# Reshaping an antibody against a FlgD/Vpr Ig-like domain

An aspartate, flanked by a glutamate and a phenylalanine, marks an acidic loop in our target, the FlgD/Vpr Ig-like domain-containing protein from Bacteria division TA06. The binder is an antibody Fv facing this loop and the neighbouring strands. Every structure and binding outcome here is a computer prediction, with nothing measured.

Target sequence: MLLTPKTYFLGQNKPNPFQMTTSISYALPHGSRVTLGVYNIVGQLVRTVVDEWQPANVYSVAWDGRDEHGREVASGVYIYRLETEDFTATRKMVTLK

Starting antibody: VH: EVQLQQSGPVLVKPGASVKISCKASGYDVENYLIHWVRQSNGKSLEWIGRIALIDGKASYKHNFKDKASLTVDKSSSTAYMELHSLTSEDSAVYYCARLAHGYWGQGTTLTVSS VL: QAVVTQESALTTSPGETVTLTCRSSTGAVTEYNNANWVQEKPDHLFTGLIAGDNRRAPGVPARFSGSLIGDKAALTITGAQTEDEAIYFCALRYDFVSVFGGGTKLTVL

In silico complex, binder last:
Amino acid sequence: MLLTPKTYFLGQNKPNPFQMTTSISYALPHGSRVTLGVYNIVGQLVRTVVDEWQPANVYSVAWDGRDEHGREVASGVYIYRLETEDFTATRKMVTLK
Amino acid sequence: EVQLQQSGPVLVKPGASVKISCKASGYDVENYLIHWVRQSNGKSLEWIGRIALIDGKASYKHNFKDKASLTVDKSSSTAYMELHSLTSEDSAVYYCARLAHGYWGQGTTLTVSS
Amino acid sequence: QAVVTQESALTTSPGETVTLTCRSSTGAVTEYNNANWVQEKPDHLFTGLIAGDNRRAPGVPARFSGSLIGDKAALTITGAQTEDEAIYFCALRYDFVSVFGGGTKLTVL
């Protein structure tokens, strides 16, 4: 057990703003079913980035700025939301196309 | 210290609606889910749903989707459950809880009687 | 429509070790079911004991332990005390929905 987080954490995406791809980091202190989704400002789901069970660890995942149909999203503000059985957090990100 | 403080007991007639509150304190309240559970007549527990204070996003067990409405007031760190179209079968003790951390509210007794 | 099954009642004595079990109708209980154990004492006092199969909640005595044994989740009380007389519920998670068992009434004589 080399690097077990003590708390949940959702990081700011990097780069932000981004043009093509951004990385989102988060930490799980316990094994969890994880959902990481990207939403537009009116709350509609744009993309599911993670939806699986994951053990305790620190994770980094990419979003390529595309919706569920593979189409590039418009420039603007998007929200990403991490949810487990007991934790949720949101942050904003900006894509400039 | 973690606390989940619920509103007091309620007696109502069939067909009424009621709103039960759960005020959370003593931890990073916005980022942890509040679960709602009920226990009828000392029987098994039923999970109703869960809600996040940070954005008010709720999920429900299917059989409670038309019975319960979960909301939050982020500024007061309070979660609410409104129960609709009450019948005597809805008489129970209702709890809010942080299931994964073992913290439970003291319970709110709901009695639906004519 | 998962059904979670527990022993209806168990009797033990102070100092004895007792194990309560929690069975899923859908198959073996695994870590993905994220078993939780909750204690109900008189006056509707609920306290979470174990989360994630084996994580003891803060302040819970070390005599309480959780595990997966065979196809079931288990709560073991090592050296039961008279104050452990209570009803014990397990909950199993299925896709962000939790299902409670019927509870086990533990008597400590």

Residues labelled heavy or light belong to the antibody and are numbered sequentially along each chain. All others belong to the target. Each step makes substitutions in the template, the best design so far, and is judged against it.

At the outset, heavy CDR-H1 lies along Glu85, Asp86, Phe87 and Thr88. Heavy Asp55 forms a salt bridge with Arg81, while light Glu31 and light Tyr32 rest against Trp53.

## Heavy p.Leu33Ala

Shortening heavy Leu33, in CDR-H1, to alanine leaves predicted affinity about level, so the template stays. Leucine lies against Glu85, Asp86 and Thr88, and its backbone hydrogen-bonds to that of Asp86. Alanine keeps the backbone bond but touches only Asp86. The pose shifts, bringing heavy His35 and heavy Arg50 against Glu85, which may offset the lost packing.

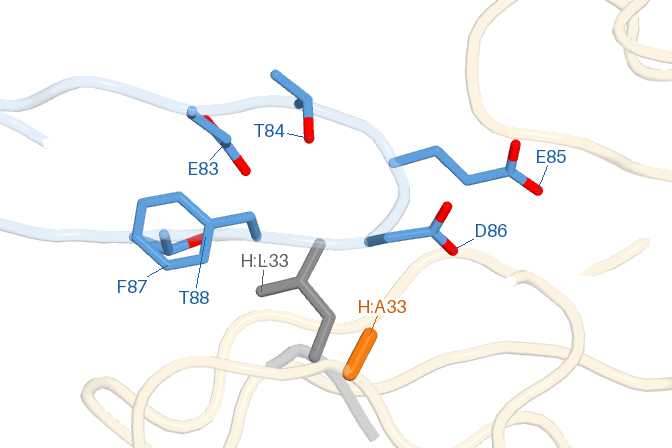
Heavy p.Leu33Ala beside target Glu83 to Thr88, with the old side chain gray, the new one orange and the target's residues blue. Throughout, dashed lines are the polar contacts of just the one model drawn; the description keeps to bonds found in a majority of the models.

## Light p.Asp95Phe

With phenylalanine replacing light Asp95 in CDR-L3, the antibody is predicted to bind worse, and the substitution is dropped. The aspartate has no lasting target contact in this template, and the variant yields no reliable pose, so contacts cannot explain the loss.

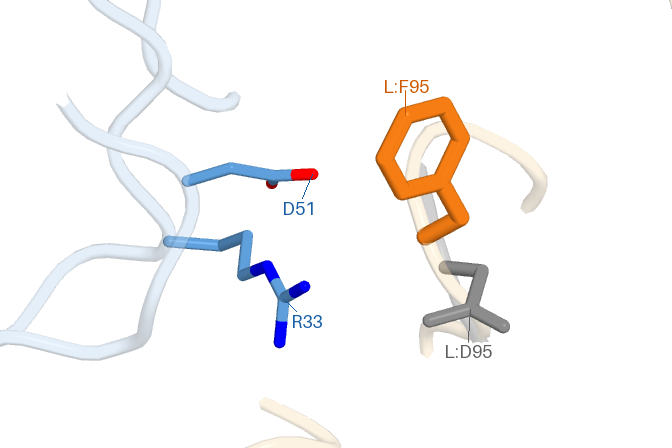
Light p.Asp95Phe with target Arg33 and Asp51.

## Heavy p.Leu33Arg, p.Asp55Glu and p.Lys57Glu; light p.Arg93Glu

These four substitutions are together predicted to be harmful and are discarded. In the template, heavy Leu33 and light Arg93 touch Glu85, heavy Asp55 pairs with Arg81, and heavy Lys57 hydrogen-bonds to Tyr39. The variant cannot be placed with confidence. A glutamate at light 93 might repel the acidic loop, but no single change can be blamed.

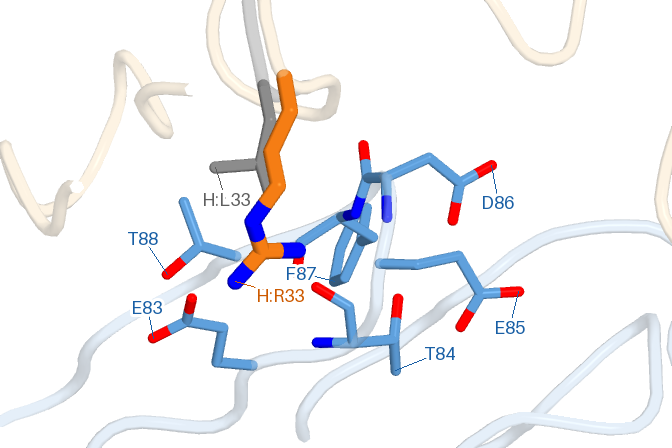
Heavy p.Leu33Arg, with the variant laid onto the earlier pose beside target Glu83 to Thr88.

## Heavy p.Leu33Asn

Predicted affinity rises sharply when heavy Leu33 becomes asparagine, and this variant becomes the template. The backbone bond to Asp86 survives. Asparagine adds hydrogen bonds to Thr88 and to the backbone of Thr84 and Glu85, while packing against Asp86 and Phe87. Nearby, heavy Ile54 settles against Thr88 and Ala89.

An amide is close to leucine in size but can donate and accept hydrogen bonds. It probably satisfies polar groups on the loop that neither leucine's nor alanine's side chain can.

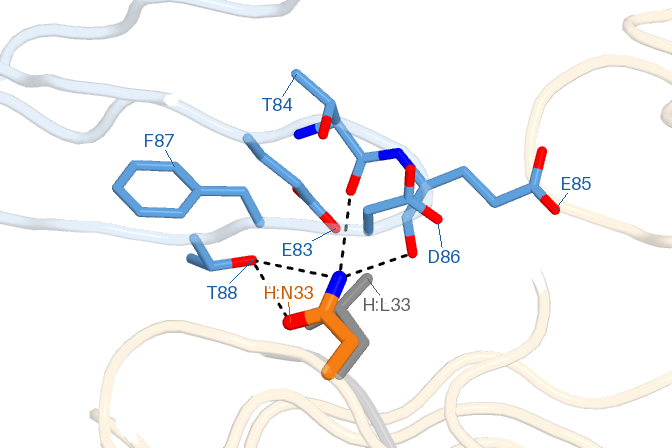
Heavy p.Leu33Asn with the target stretch from Glu83 to Thr88.

## Heavy p.Ala100Ser

Serine in place of heavy Ala100, in CDR-H3, is predicted to be harmless but no real help, so the template is unchanged. Alanine only grazes His30 and Asp86, whereas serine hydrogen-bonds to Asp86. A new bond may gain little when both partners must give up water to form it.

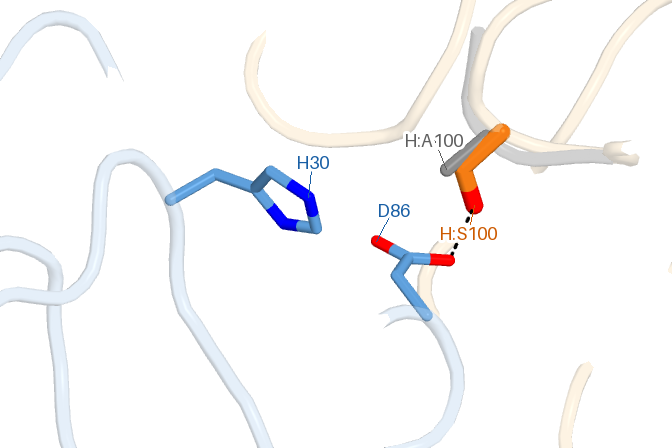
Heavy p.Ala100Ser with target His30 and Asp86.

## Heavy p.His101Asp

Exchanging heavy His101 for aspartate is predicted to be helpful, and the substitution is carried forward. Neither side chain at this CDR-H3 position holds a steady target contact here, so the effect seems indirect. The pose shifts, with heavy His35 bonding to Asp86 and heavy Arg50 to the Glu85 backbone. Light-chain contacts with Trp53, His30 and Arg33 are lost. Closer engagement of the acidic loop may outweigh those losses.

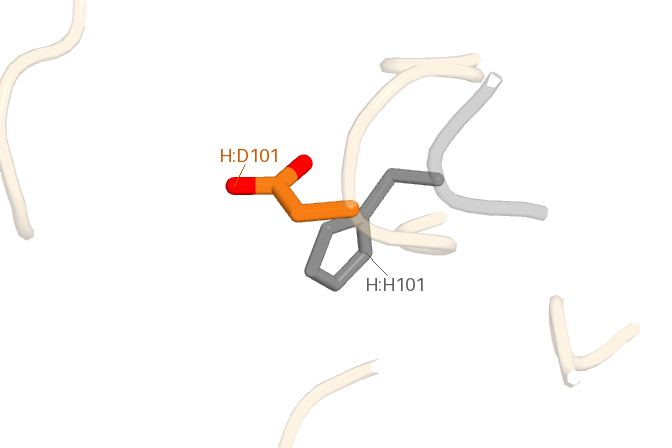
Heavy p.His101Asp, with no target residue close enough to be drawn.

## Heavy p.Asn31His

Histidine at heavy Asn31, in CDR-H1, makes predicted affinity fall, so asparagine stays. Both residues pack against Phe87 and Ala89 and share a backbone bond with Thr88. The cost may lie in the shifted pose, where heavy Arg50 loses its bond to Glu85 and heavy Lys57 its salt bridge with Glu83.

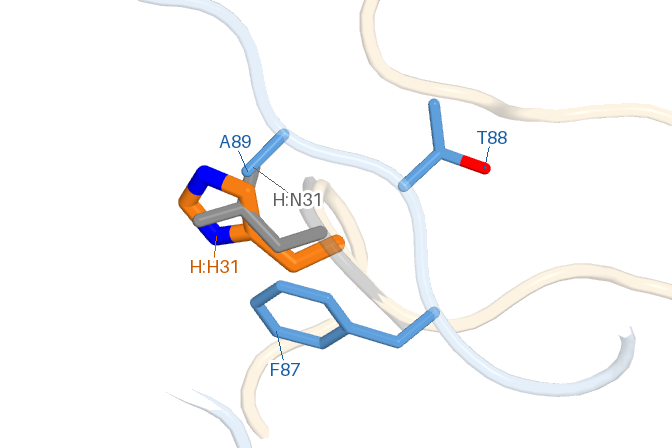
Heavy p.Asn31His with target Phe87, Thr88 and Ala89.

## Light p.Tyr32Lys

Changing light Tyr32 to lysine in CDR-L1 makes little difference to predicted binding, and the template is retained. Either residue lies against Trp53. Lysine's long hydrocarbon stem can cover an aromatic face, which may explain why the tyrosine ring is dispensable.

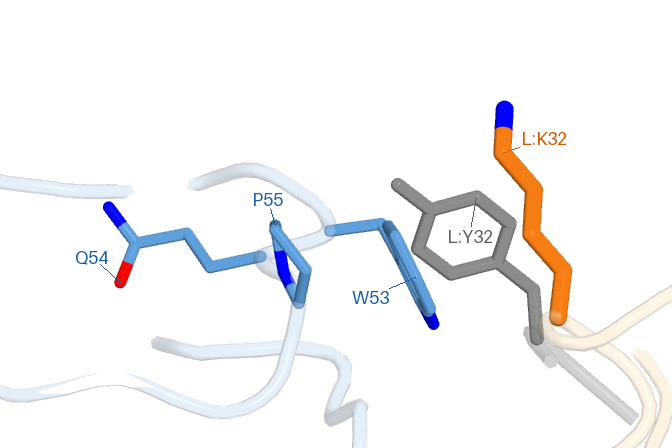
Light p.Tyr32Lys with target Trp53, Gln54 and Pro55.

## Light p.Asn34Gly

Reducing light Asn34 to glycine, also in CDR-L1, is predicted to be neutral and is not adopted. Asparagine touches and hydrogen-bonds to His30, while glycine makes no stable contact. Either that bond contributes little, or new contacts compensate, such as light Arg55 reaching the Lys6 backbone.

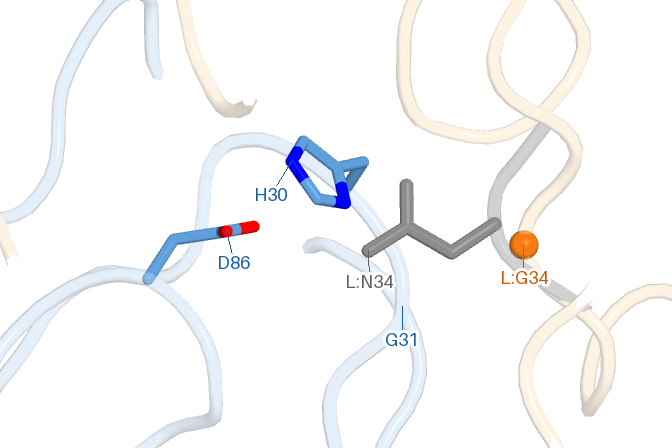
Light p.Asn34Gly with target His30, Gly31 and Asp86.

## Heavy p.Ala100Asn

With asparagine at heavy Ala100, predicted affinity holds steady and the template stands. Alanine rests against Asp86, and asparagine adds hydrogen bonds to both Glu85 and Asp86. However, the pose moves, and heavy His35 and heavy Arg50 lose their bonds to those same residues. This looks like an exchange of partners with no net gain.

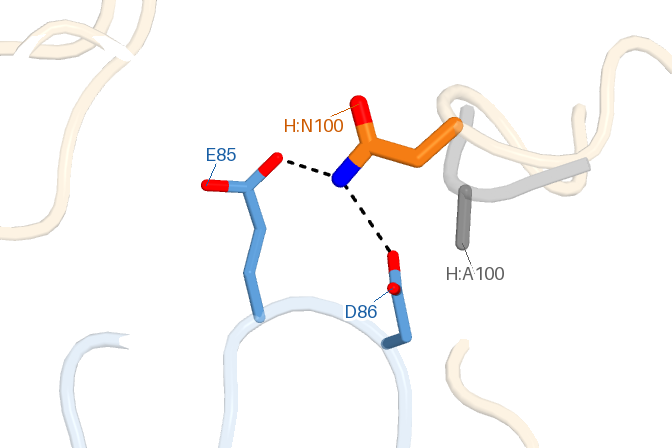
Heavy p.Ala100Asn with target Glu85 and Asp86, the old binder laid onto the new pose.

## Light p.Gly52Arg

Arginine at light Gly52, in CDR-L2, is predicted to weaken binding and is set aside. Glycine merely brushes His30. Arginine packs against it, hydrogen-bonds to Tyr8 and forms a salt bridge with Asp86. Yet the pose shifts, and heavy His35 and heavy Arg50 lose their bonds to the acidic loop. Accommodating this long side chain may cost more than its attractive contacts return.

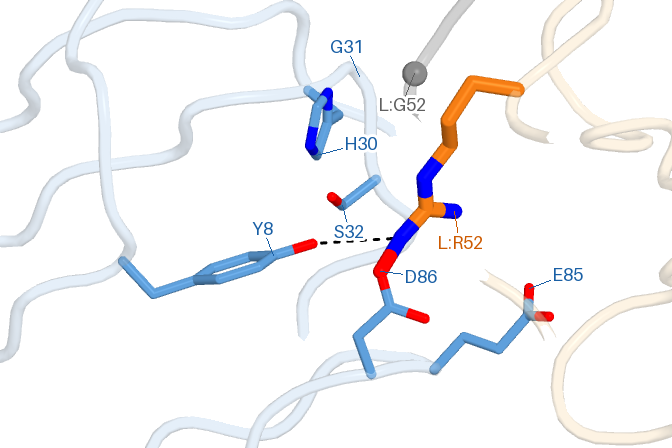
Light p.Gly52Arg with target Tyr8, His30, Glu85 and Asp86.

## Heavy p.Lys57Arg

Swapping heavy Lys57 for arginine in CDR-H2 barely alters predicted affinity, so lysine remains. Lysine forms a salt bridge with Glu83, whereas arginine hydrogen-bonds to Tyr39 and lies against Arg81. Both put positive charge near Arg81, and the traded contacts appear to balance.

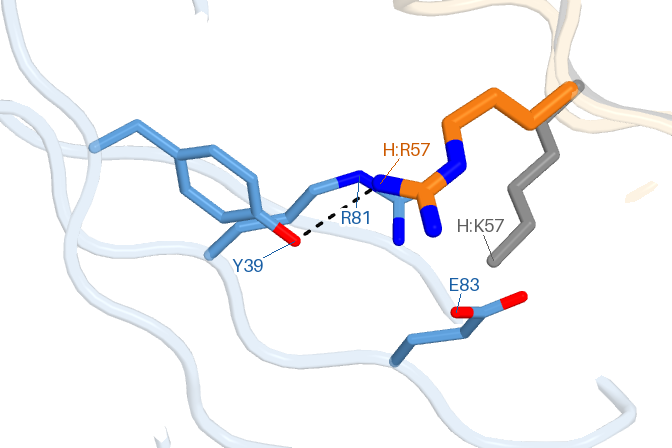
Heavy p.Lys57Arg with target Tyr39, Arg81 and Glu83.

## Heavy p.Tyr32Leu, p.Asn33Tyr and p.Ile54His; light p.Arg93His

This combination is predicted to bind far worse and is abandoned. In the template, heavy Tyr32 packs against Phe87, heavy Asn33 bonds along the loop, heavy Ile54 covers Thr88 to Thr90, and light Arg93 pairs with Asp86. No dependable pose emerges for the variant. A bulky tyrosine at heavy 33 is a plausible culprit, though its effect is not isolated.

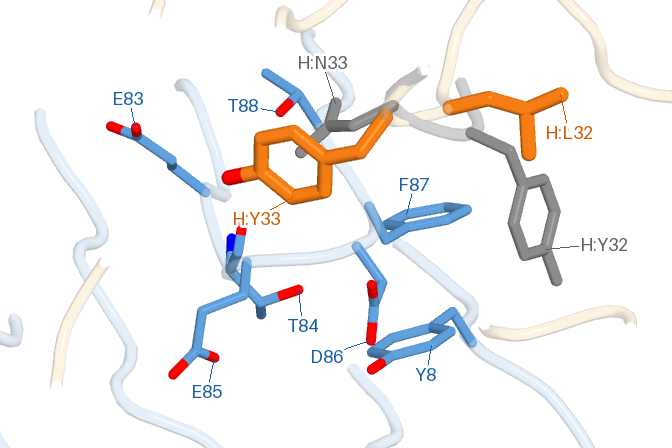
Heavy p.Asn33Tyr and p.Tyr32Leu, with the variant laid onto the earlier pose beside target Tyr8 and Glu83 to Thr88.

## Heavy p.Arg50Ile, p.Leu53Met and p.Ala100Ser; light p.Tyr32Lys

Predicted affinity rises with these four substitutions, and all enter the template. In CDR-H2, heavy Ile50 keeps arginine's packing against Glu85 without its hydrogen bond, and heavy Met53, like leucine, has no consistent target contact. Heavy Ser100 bonds to Glu85 and Asp86, and light Lys32 stays on Trp53. The pose also shifts.

The serine and lysine were each neutral alone in earlier templates. The gain could come from CDR-H2 or from the changes cooperating, but none can be credited individually.

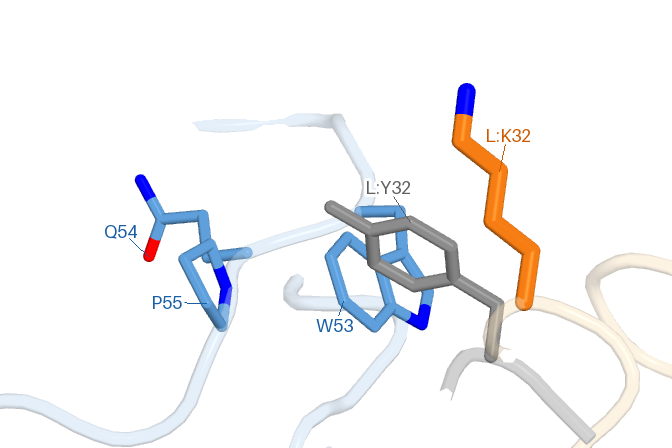
Light p.Tyr32Lys, one of this step's substitutions, with target Trp53, Gln54 and Pro55.

## Heavy p.Asn33Gly, p.His35Arg, p.Ala52Ser and p.Ile54Leu

Together these substitutions cause a steep fall in predicted affinity, and the template is kept. Heavy Gly33 retains only the backbone bond to Asp86. Heavy Arg35 trades histidine's contacts with Glu85 for a salt bridge to Asp86. Heavy Ser52 scarcely reaches Thr88, against which alanine packs, and heavy Leu54 loses isoleucine's contact with Ala89. Losing the asparagine's bonds probably matters, although the changes cannot be separated.

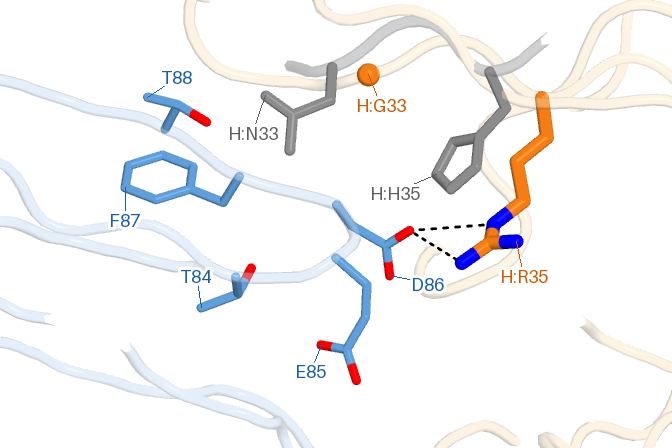
Heavy p.Asn33Gly and p.His35Arg with target Thr84 to Thr88.

## The resulting design

The best design carries heavy p.Leu33Asn, p.Arg50Ile, p.Leu53Met, p.Ala100Ser and p.His101Asp, plus light p.Tyr32Lys. It is predicted to bind far better than the starting antibody, with a confidently modelled interface.

Final antibody: VH: EVQLQQSGPVLVKPGASVKISCKASGYDVENYNIHWVRQSNGKSLEWIGIIAMIDGKASYKHNFKDKASLTVDKSSSTAYMELHSLTSEDSAVYYCARLSDGYWGQGTTLTVSS VL: QAVVTQESALTTSPGETVTLTCRSSTGAVTEKNNANWVQEKPDHLFTGLIAGDNRRAPGVPARFSGSLIGDKAALTITGAQTEDEAIYFCALRYDFVSVFGGGTKLTVL

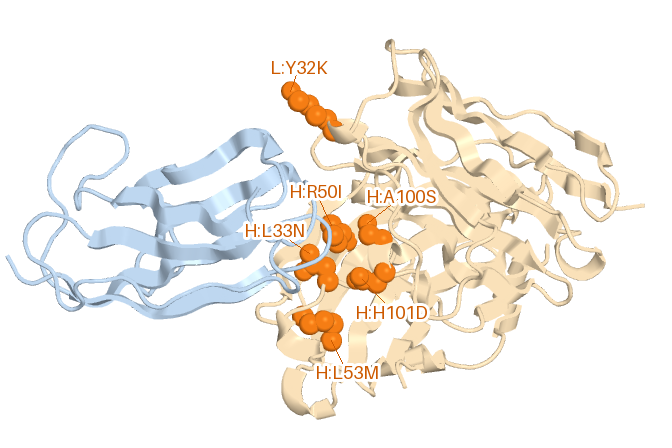
The whole final complex, with the target pale blue, the binder pale orange and the side chains that differ from the start as orange spheres.

## What this target wants from a binder

Above all, the predictions favor a close polar fit to Thr84 through Thr88. Asparagine at heavy 33 is the clearest contributor, bonding to the loop's backbone and to Thr88. Around it, the best design uses heavy Asn31 and heavy Tyr32 against Phe87, heavy His35 against Glu85, and nonpolar heavy Ala52 and heavy Ile54 over Thr88. Heavy Asp55 answers the charge of Arg81.

Aspartate is favored over histidine at heavy 101, even though it ends up near the like-charged Asp86. Other positions are tolerant: heavy 100 accepts alanine, serine or asparagine, heavy 57 lysine or arginine, light 32 tyrosine or lysine, and light 34 asparagine or glycine.

The predictions disfavor histidine at heavy 31, arginine at light 52, phenylalanine at light 95, and the tested combinations placing arginine, tyrosine or glycine at heavy 33. An added salt bridge to Asp86 does not ensure better predicted binding, so judge each new contact together with those it displaces.